The target is a hemerythrin domain-containing protein from Comamonadaceae: MSDVVPPSHPSSTVNGITRTHGDIIAHLFDLAGLSTSAPLDAAARALAERAIDFFDRTMLAHHGAEEQHLFPAVLALAIDGAEREYVQALVSQLTEEHRKIEALWTELAQRLRLLIQGGTSPATDERIQRLVLDYGDHATREESELLPLCHAILQRAPESKQTQALLAMHREASD

The starting design was a 71-residue minibinder: MSEEDKLYFEIGREERKILKELLEIKDPEIRREAIAAAQEKREKYGLDPEAYLEALKEFSEELKKYLERDQ

Structure prediction before any mutation:
Amino acid sequence: MSDVVPPSHPSSTVNGITRTHGDIIAHLFDLAGLSTSAPLDAAARALAERAIDFFDRTMLAHHGAEEQHLFPAVLALAIDGAEREYVQALVSQLTEEHRKIEALWTELAQRLRLLIQGGTSPATDERIQRLVLDYGDHATREESELLPLCHAILQRAPESKQTQALLAMHREASD
Amino acid sequence: MSEEDKLYFEIGREERKILKELLEIKDPEIRREAIAAAQEKREKYGLDPEAYLEALKEFSEELKKYLERDQ
């Protein structure tokens, strides 16, 4: 019954974020390949429907887990001074980016639903391109700046309640 | 950071770079062709991270041909 891989070390939690970003990028590739100058055929409608379902469920859950659990944990464990100031500024910036990306997605999803219904939406390509660029920059900042900090901070305190809570949550999410 | 973490980090960086470059293609038909070629690399090599990273790096060079056609 419990053959599930044990929930991660802090480094495996970091690894899960990178894989989630990969899944998001794969759906962005799918959307970027849509021809939006004409009505969508059945395959294109299915692809758009799957993207809507994925982003509505996965992107919000991903941002939520970061904001409610990961960011507070690393901030609580950060060393007073330069490290804490950097972590605070970084998580504040990332949280603002989450809201902007979510707003972009909400608007794009409305356009995709028009296309699915047989309509047209000339600005859909531009909205996809904006989301791709903004999400790409966001993911890069998380992977280049946030994840190394999370790795270092959590591994310094492997037995902390914050680290253990993150490990427990990852275990449950993986089931 | 483990060697495996570094590998996935490199993959993500190459993927985002490629996607940004694909969006620079103005002709929608050429762009869709290039996107399909990139997706084929993920489908073919995605379960082997080292092979996938190499395929992405090779695709970055192939992208130049798509951009030249877009002229």

The site was mostly helical, formed by target residues between Val14 and Ser35 and between Asp125 and Gln155. The binder's first two helices lay across it, meeting a hydrophobic patch at target Ile25, Phe29 and Val132 and acidic groups at target Asp30 and Glu143. All structures and binding changes here were computed, not measured. Each trial modified the template, meaning the best design so far, and substitutions always refer to the binder.

The p.Arg31Asn variant was a drop, predicted to bind worse. On helix 2, Arg31 had only grazed target Ala32, Asp125 and Gln129, and Asn made no lasting contact. Binder Arg32 and Ile35 also lost packing, so the cost may have been indirect.

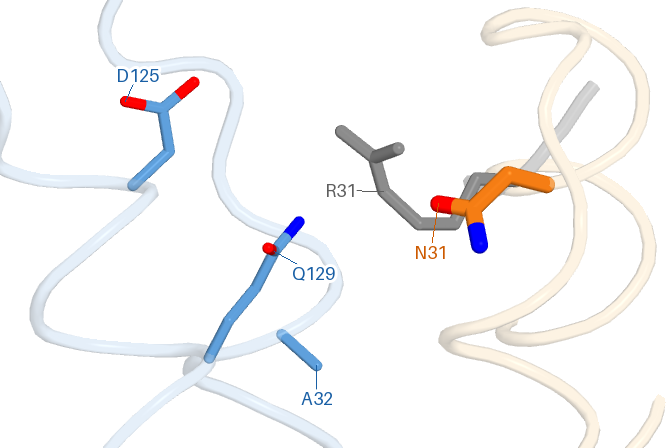
Binder p.Arg31Asn, with the old side chain gray, the new one orange, and target Ala32, Asp125 and Gln129 blue. Here and below, any dashes link polar atoms that lie close in one sampled model; some don't hold up in repeat predictions, and the text doesn't count them.

With p.Met1Gln/p.Arg42Lys, the binder was modelled to bind less readily. Lys42 traded target Ala26 for packing on Phe29 and a salt bridge to Asp30, while position 1 lost its light touch on target His151. Packing lost by binder Leu19, Arg32 and Ile35 perhaps outweighed the new bridge.

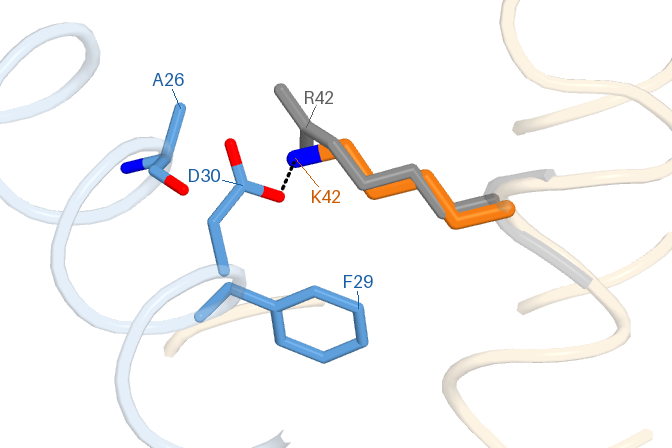
Binder p.Arg42Lys near target Ala26, Phe29 and Asp30, with the old binder laid onto the new pose.

Under p.Arg16Gln/p.Arg32Leu, interaction was predicted to be disfavoured. Gln16, on helix 1, kept the hydrogen bond to target Thr140 but lost the Glu143 salt bridge and contact with Gly136 and Ala139. Leu32 touched the same target residues as Arg had. Either substitution could have been responsible.

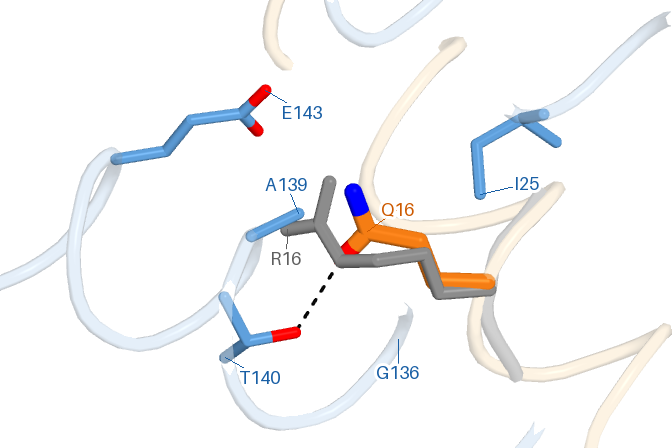
Binder p.Arg16Gln facing target Ile25, Thr140 and Glu143.

Where p.Asp5Glu/p.Lys65Glu was made, predicted affinity climbed, and this became the template. The longer Glu5 kept the hydrogen bond to target Asn15 and added one to Ser11. Position 65, on helix 3, stayed off the interface. Extra reach is a plausible explanation, though the charge reversal may also have mattered.

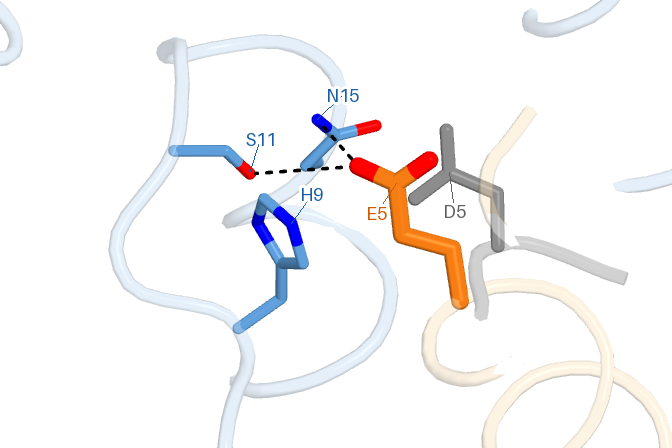
Binder p.Asp5Glu beside target His9, Ser11 and Asn15.

In the model, p.Ile35Leu/p.Arg42Lys rendered the binder far less sticky. Leu35 exchanged target Gly33 for Phe29, Lys42 made no steady contact, and binder Arg32 came away from target Gly33 and Ser35. Leucine's different branching may have unsettled helix 2, but it was not tested alone.

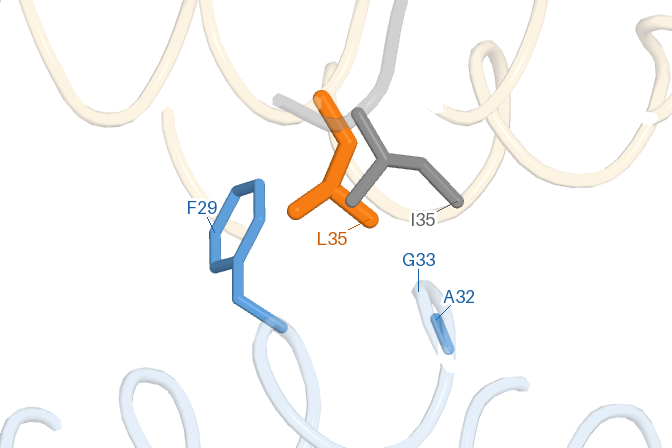
Binder p.Ile35Leu against target Phe29, Ala32 and Gly33.

The flag on p.Phe9Tyr/p.Gln39Arg was little predicted change in affinity, so the template stayed. Tyr9 rested on target Glu143 as Phe had. Arg39 kept target Phe29 and replaced the hydrogen bond to Asp30 with a salt bridge, apparently doing much the same job as Gln.

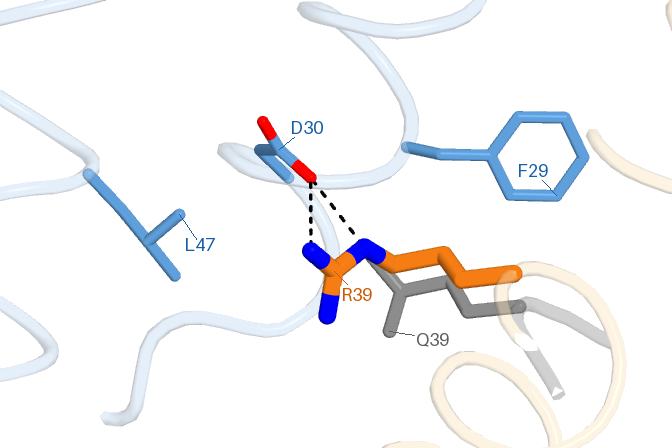
Binder p.Gln39Arg with target Phe29, Asp30 and Leu47.

The p.Glu5Arg/p.Ile35Met variant was a drop, computed to bind far worse. Arg5 lay against target Val14 and Asn15 without the former hydrogen bonds. Met35 kept isoleucine's partners, but the pose shifted, and binder Leu19 and Leu22 lost target Leu28 and Phe29, respectively. Either the reversed charge or the altered shape might have caused that.

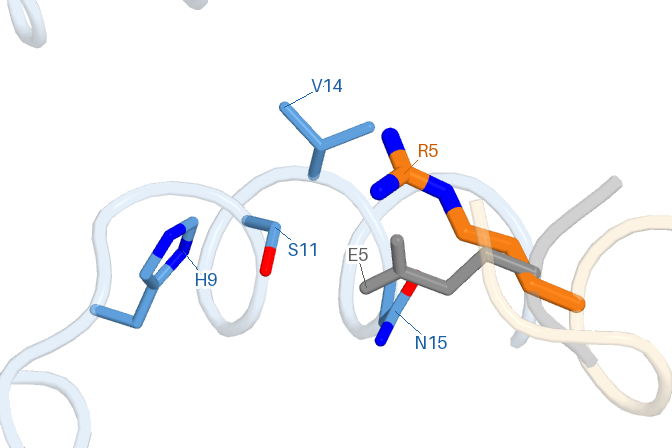
Binder p.Glu5Arg near target Ser11, Val14 and Asn15.

Carrying p.Gln39His/p.Arg42Met, the binder was expected to bind less readily. His39 touched target Asp30 without hydrogen bonding to it, and Met42 moved from target Ala26 to Phe29. Binder Glu5 also lost target Asn15. The new packing seemingly did not repay the lost polar interactions.

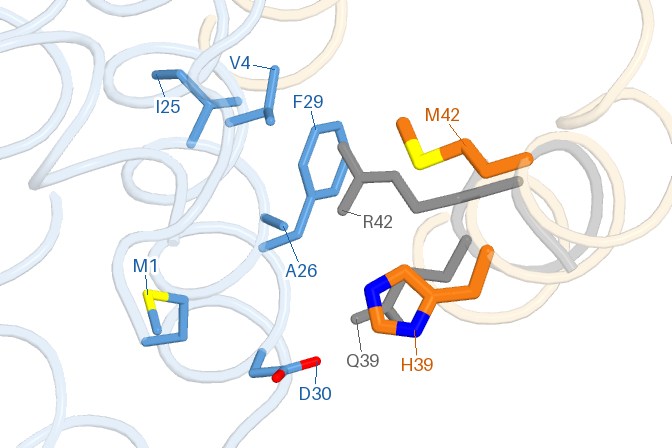
Binder p.Gln39His/p.Arg42Met around target Ala26, Phe29 and Asp30.

Under p.Phe9Ile, the modelled interaction was favoured, and the substitution joined the template. Ile9 kept target Glu143 and also reached Thr18. Binder Arg13 gained a hydrogen bond to target Ser144, while binder Glu5 exchanged its bond to target Asn15 for one to His151. A smaller, branched side chain may have let helix 1 settle better.

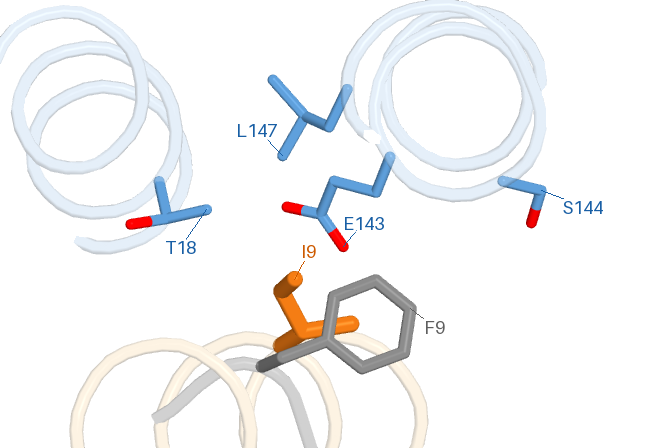
Binder p.Phe9Ile among target Thr18, Glu143, Ser144 and Leu147.

With p.Glu14Ala/p.Arg42Lys, computed affinity rose, and both were carried forward. The contacts do not explain it: position 14 had no stable target partner either way, and Lys42 only brushed target Gly22 and Ala26, where Arg had packed on Ala26. Alanine's helix preference might have helped, but neither substitution was isolated.

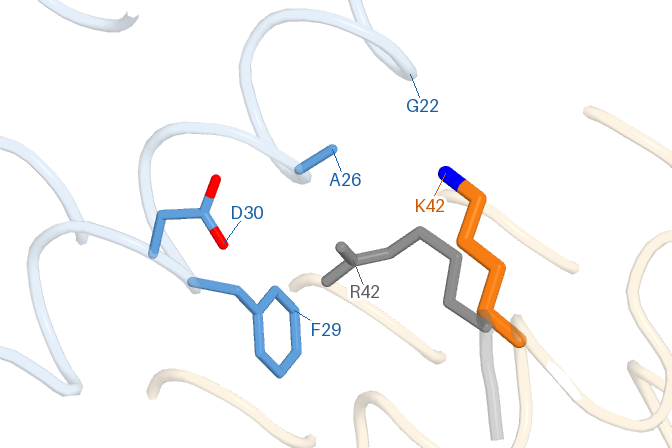
Binder p.Arg42Lys near target Gly22, Ala26, Phe29 and Asp30.

The p.Arg16Val substitution left the binder about as sticky in the prediction, and was not adopted. Val kept target Ile25 and Gly136 but gave up Ala139, the Thr140 hydrogen bond and the Glu143 salt bridge. Those contacts may have been worth less than they looked, or new ones from binder Met1 and Glu5 compensated.

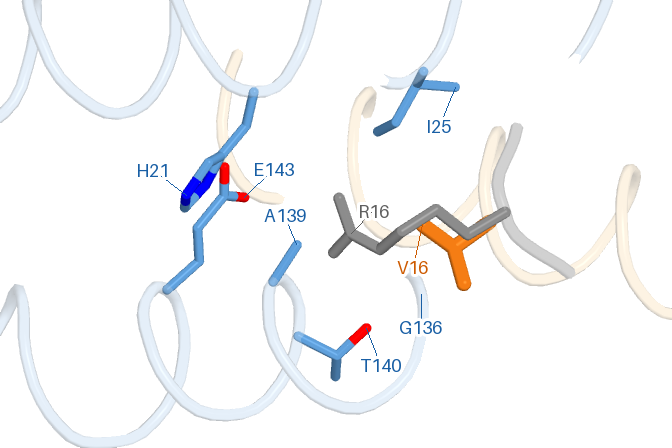
Binder p.Arg16Val facing target Ile25, Gly136, Thr140 and Glu143.

For p.Tyr8Lys/p.Lys26Glu, the flag was a predicted affinity loss. Position 8 swapped a faint contact with target Thr18 for one with Arg19, and loop position 26 stayed clear of the target. The pose shifted, taking binder Met1 and Glu5 off target His151. Repulsion between the new lysine and target Arg19 is one possible contributor.

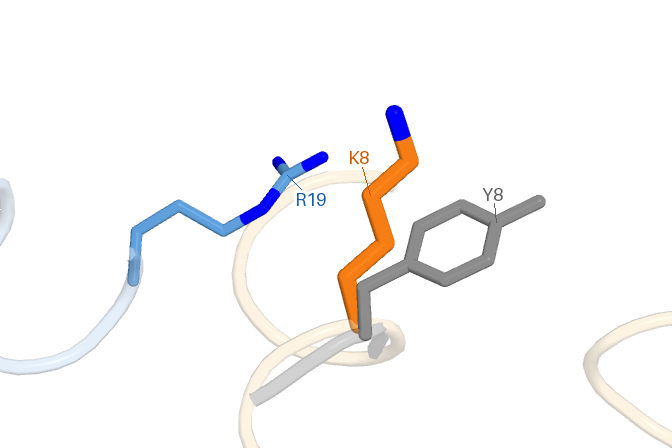
Binder p.Tyr8Lys beside target Arg19, with the old binder laid onto the new pose.

The p.Leu19Met variant was dropped, with worse predicted binding. Met19 met the same target residues as Leu (Leu28, Phe29 and Val132), although contacts rearranged along helix 1. A more flexible side chain may pay more entropy to occupy the same patch.

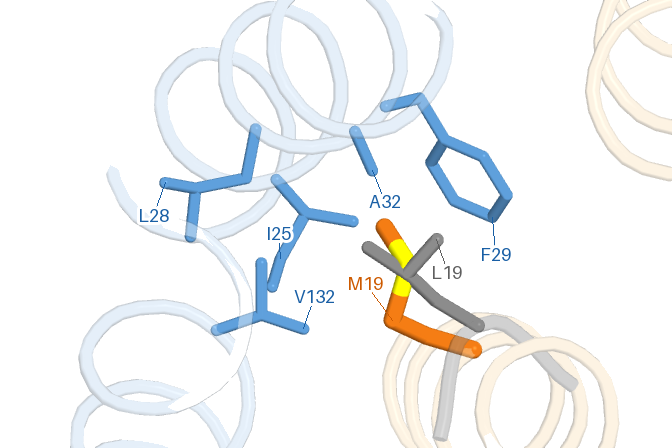
Binder p.Leu19Met against target Leu28, Phe29 and Val132.

Given p.Met1Leu/p.Arg16Trp, the binder bound less readily in the model. Trp16 spread onto target Ile24, Leu28, Val132 and Tyr135 but lost arginine's polar bonds, while Leu1 left target Leu147 and Pro148 for Val14. Since valine had been tolerated without those bonds, tryptophan's bulk or the loss of Met1 seems a likelier cause.

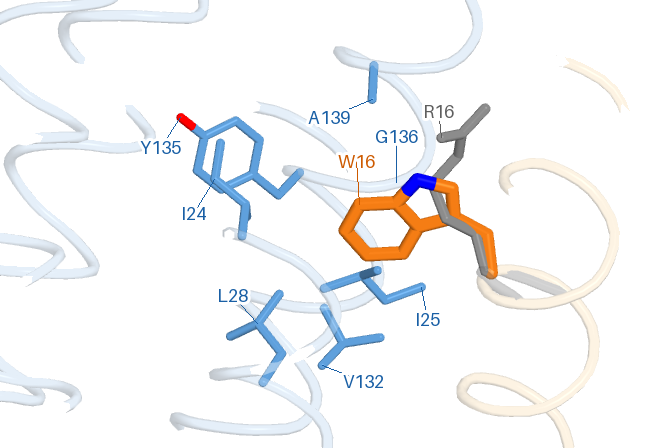
Binder p.Arg16Trp among target Ile24, Ile25, Leu28, Val132 and Tyr135.

Under p.Glu5Asp/p.Ile35Leu, interaction was predicted to be strongly disfavoured. The shorter Asp5 hydrogen bonded to target Ser11 instead of His151. Leu35 again lost target Gly33, and binder Arg32 again lost target Ser35. That repetition casts suspicion on position 35 without isolating it.

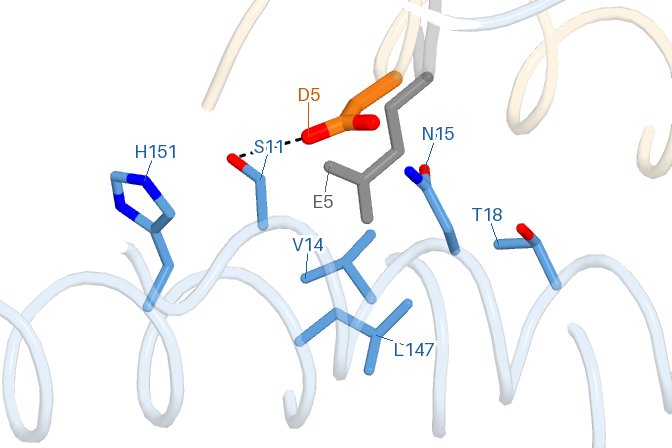
Binder p.Glu5Asp with target Ser11, Val14 and His151.

Where p.Leu19Phe was made, expected affinity fell sharply. The ring gained target Ala32 and Gln129 but lost Leu28, and binder Glu15 and Arg16 both came off target Ile25. Together with the methionine result, this suggests a spot that selects for leucine's shape as well as its hydrophobicity.

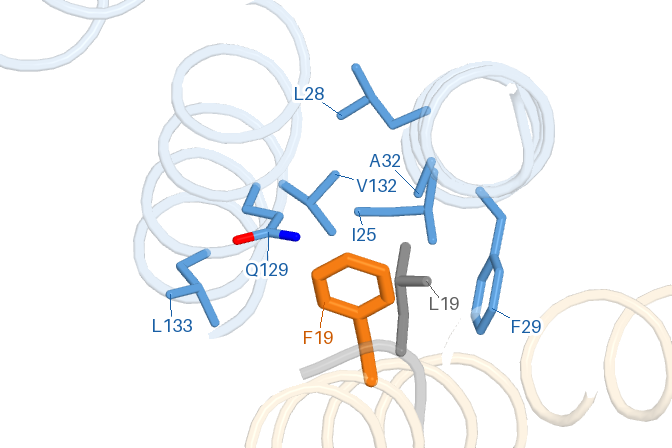
Binder p.Leu19Phe among target Leu28, Phe29, Ala32, Gln129 and Val132.

The p.Gln39Asn substitution made the modelled binder much less sticky. One methylene shorter, Asn lost the hydrogen bond to target Asp30 and scarcely reached Phe29. Reach probably mattered: Gln and Arg could both bond to that aspartate, whereas Asn and His did not.

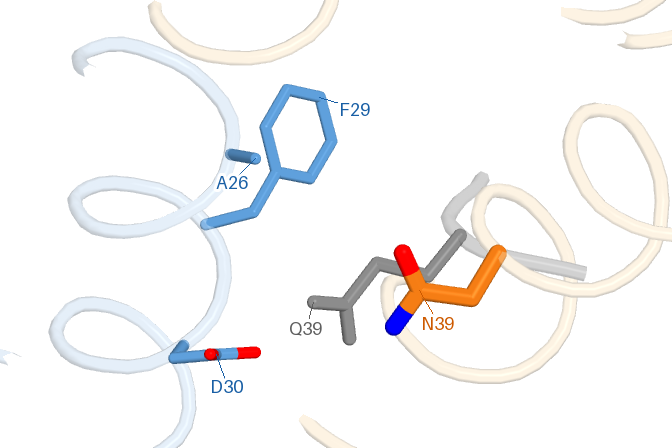
Binder p.Gln39Asn near target Ala26, Phe29 and Asp30.

The best design overall carried p.Asp5Glu/p.Phe9Ile/p.Glu14Ala/p.Arg42Lys/p.Lys65Glu and was predicted to bind far better than the start, with a confidently modelled interface.

Its sequence was: MSEEEKLYIEIGRAERKILKELLEIKDPEIRREAIAAAQEKKEKYGLDPEAYLEALKEFSEELKEYLERDQ

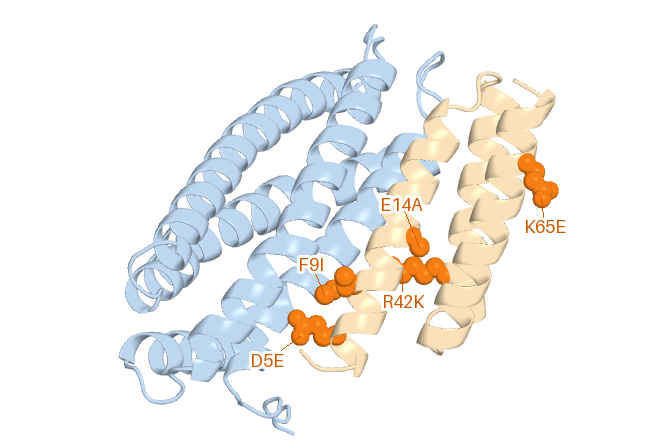
The final complex, with the target pale blue, the binder pale orange, and side chains that differ from the start as orange spheres.

For this target, the predictions favoured a closely fitted aliphatic centre: binder Leu19 on target Leu28, Phe29 and Val132, and binder Ile35 on target Phe29, Ala32 and Gly33, flanked by binder Leu23 and Arg32. Binder position 39 appeared to need a polar side chain long enough to cross target Phe29 and bond to Asp30. Toward the binder's N-terminus, the predictions preferred Ile over Phe at 9 and, less certainly, Glu at 5 and Met at 1, both against target His151. Binder position 16 accepted Arg or Val against target Ile25 and Gly136.

The predictions argued against a bulkier or more flexible residue at 19 and a shorter one at 39. Replacing Ile35 also looked risky, since every variant that did so fared far worse, though always alongside another substitution. New salt bridges or broader packing were no assurance of a predicted gain, particularly when neighbouring residues lost their hold.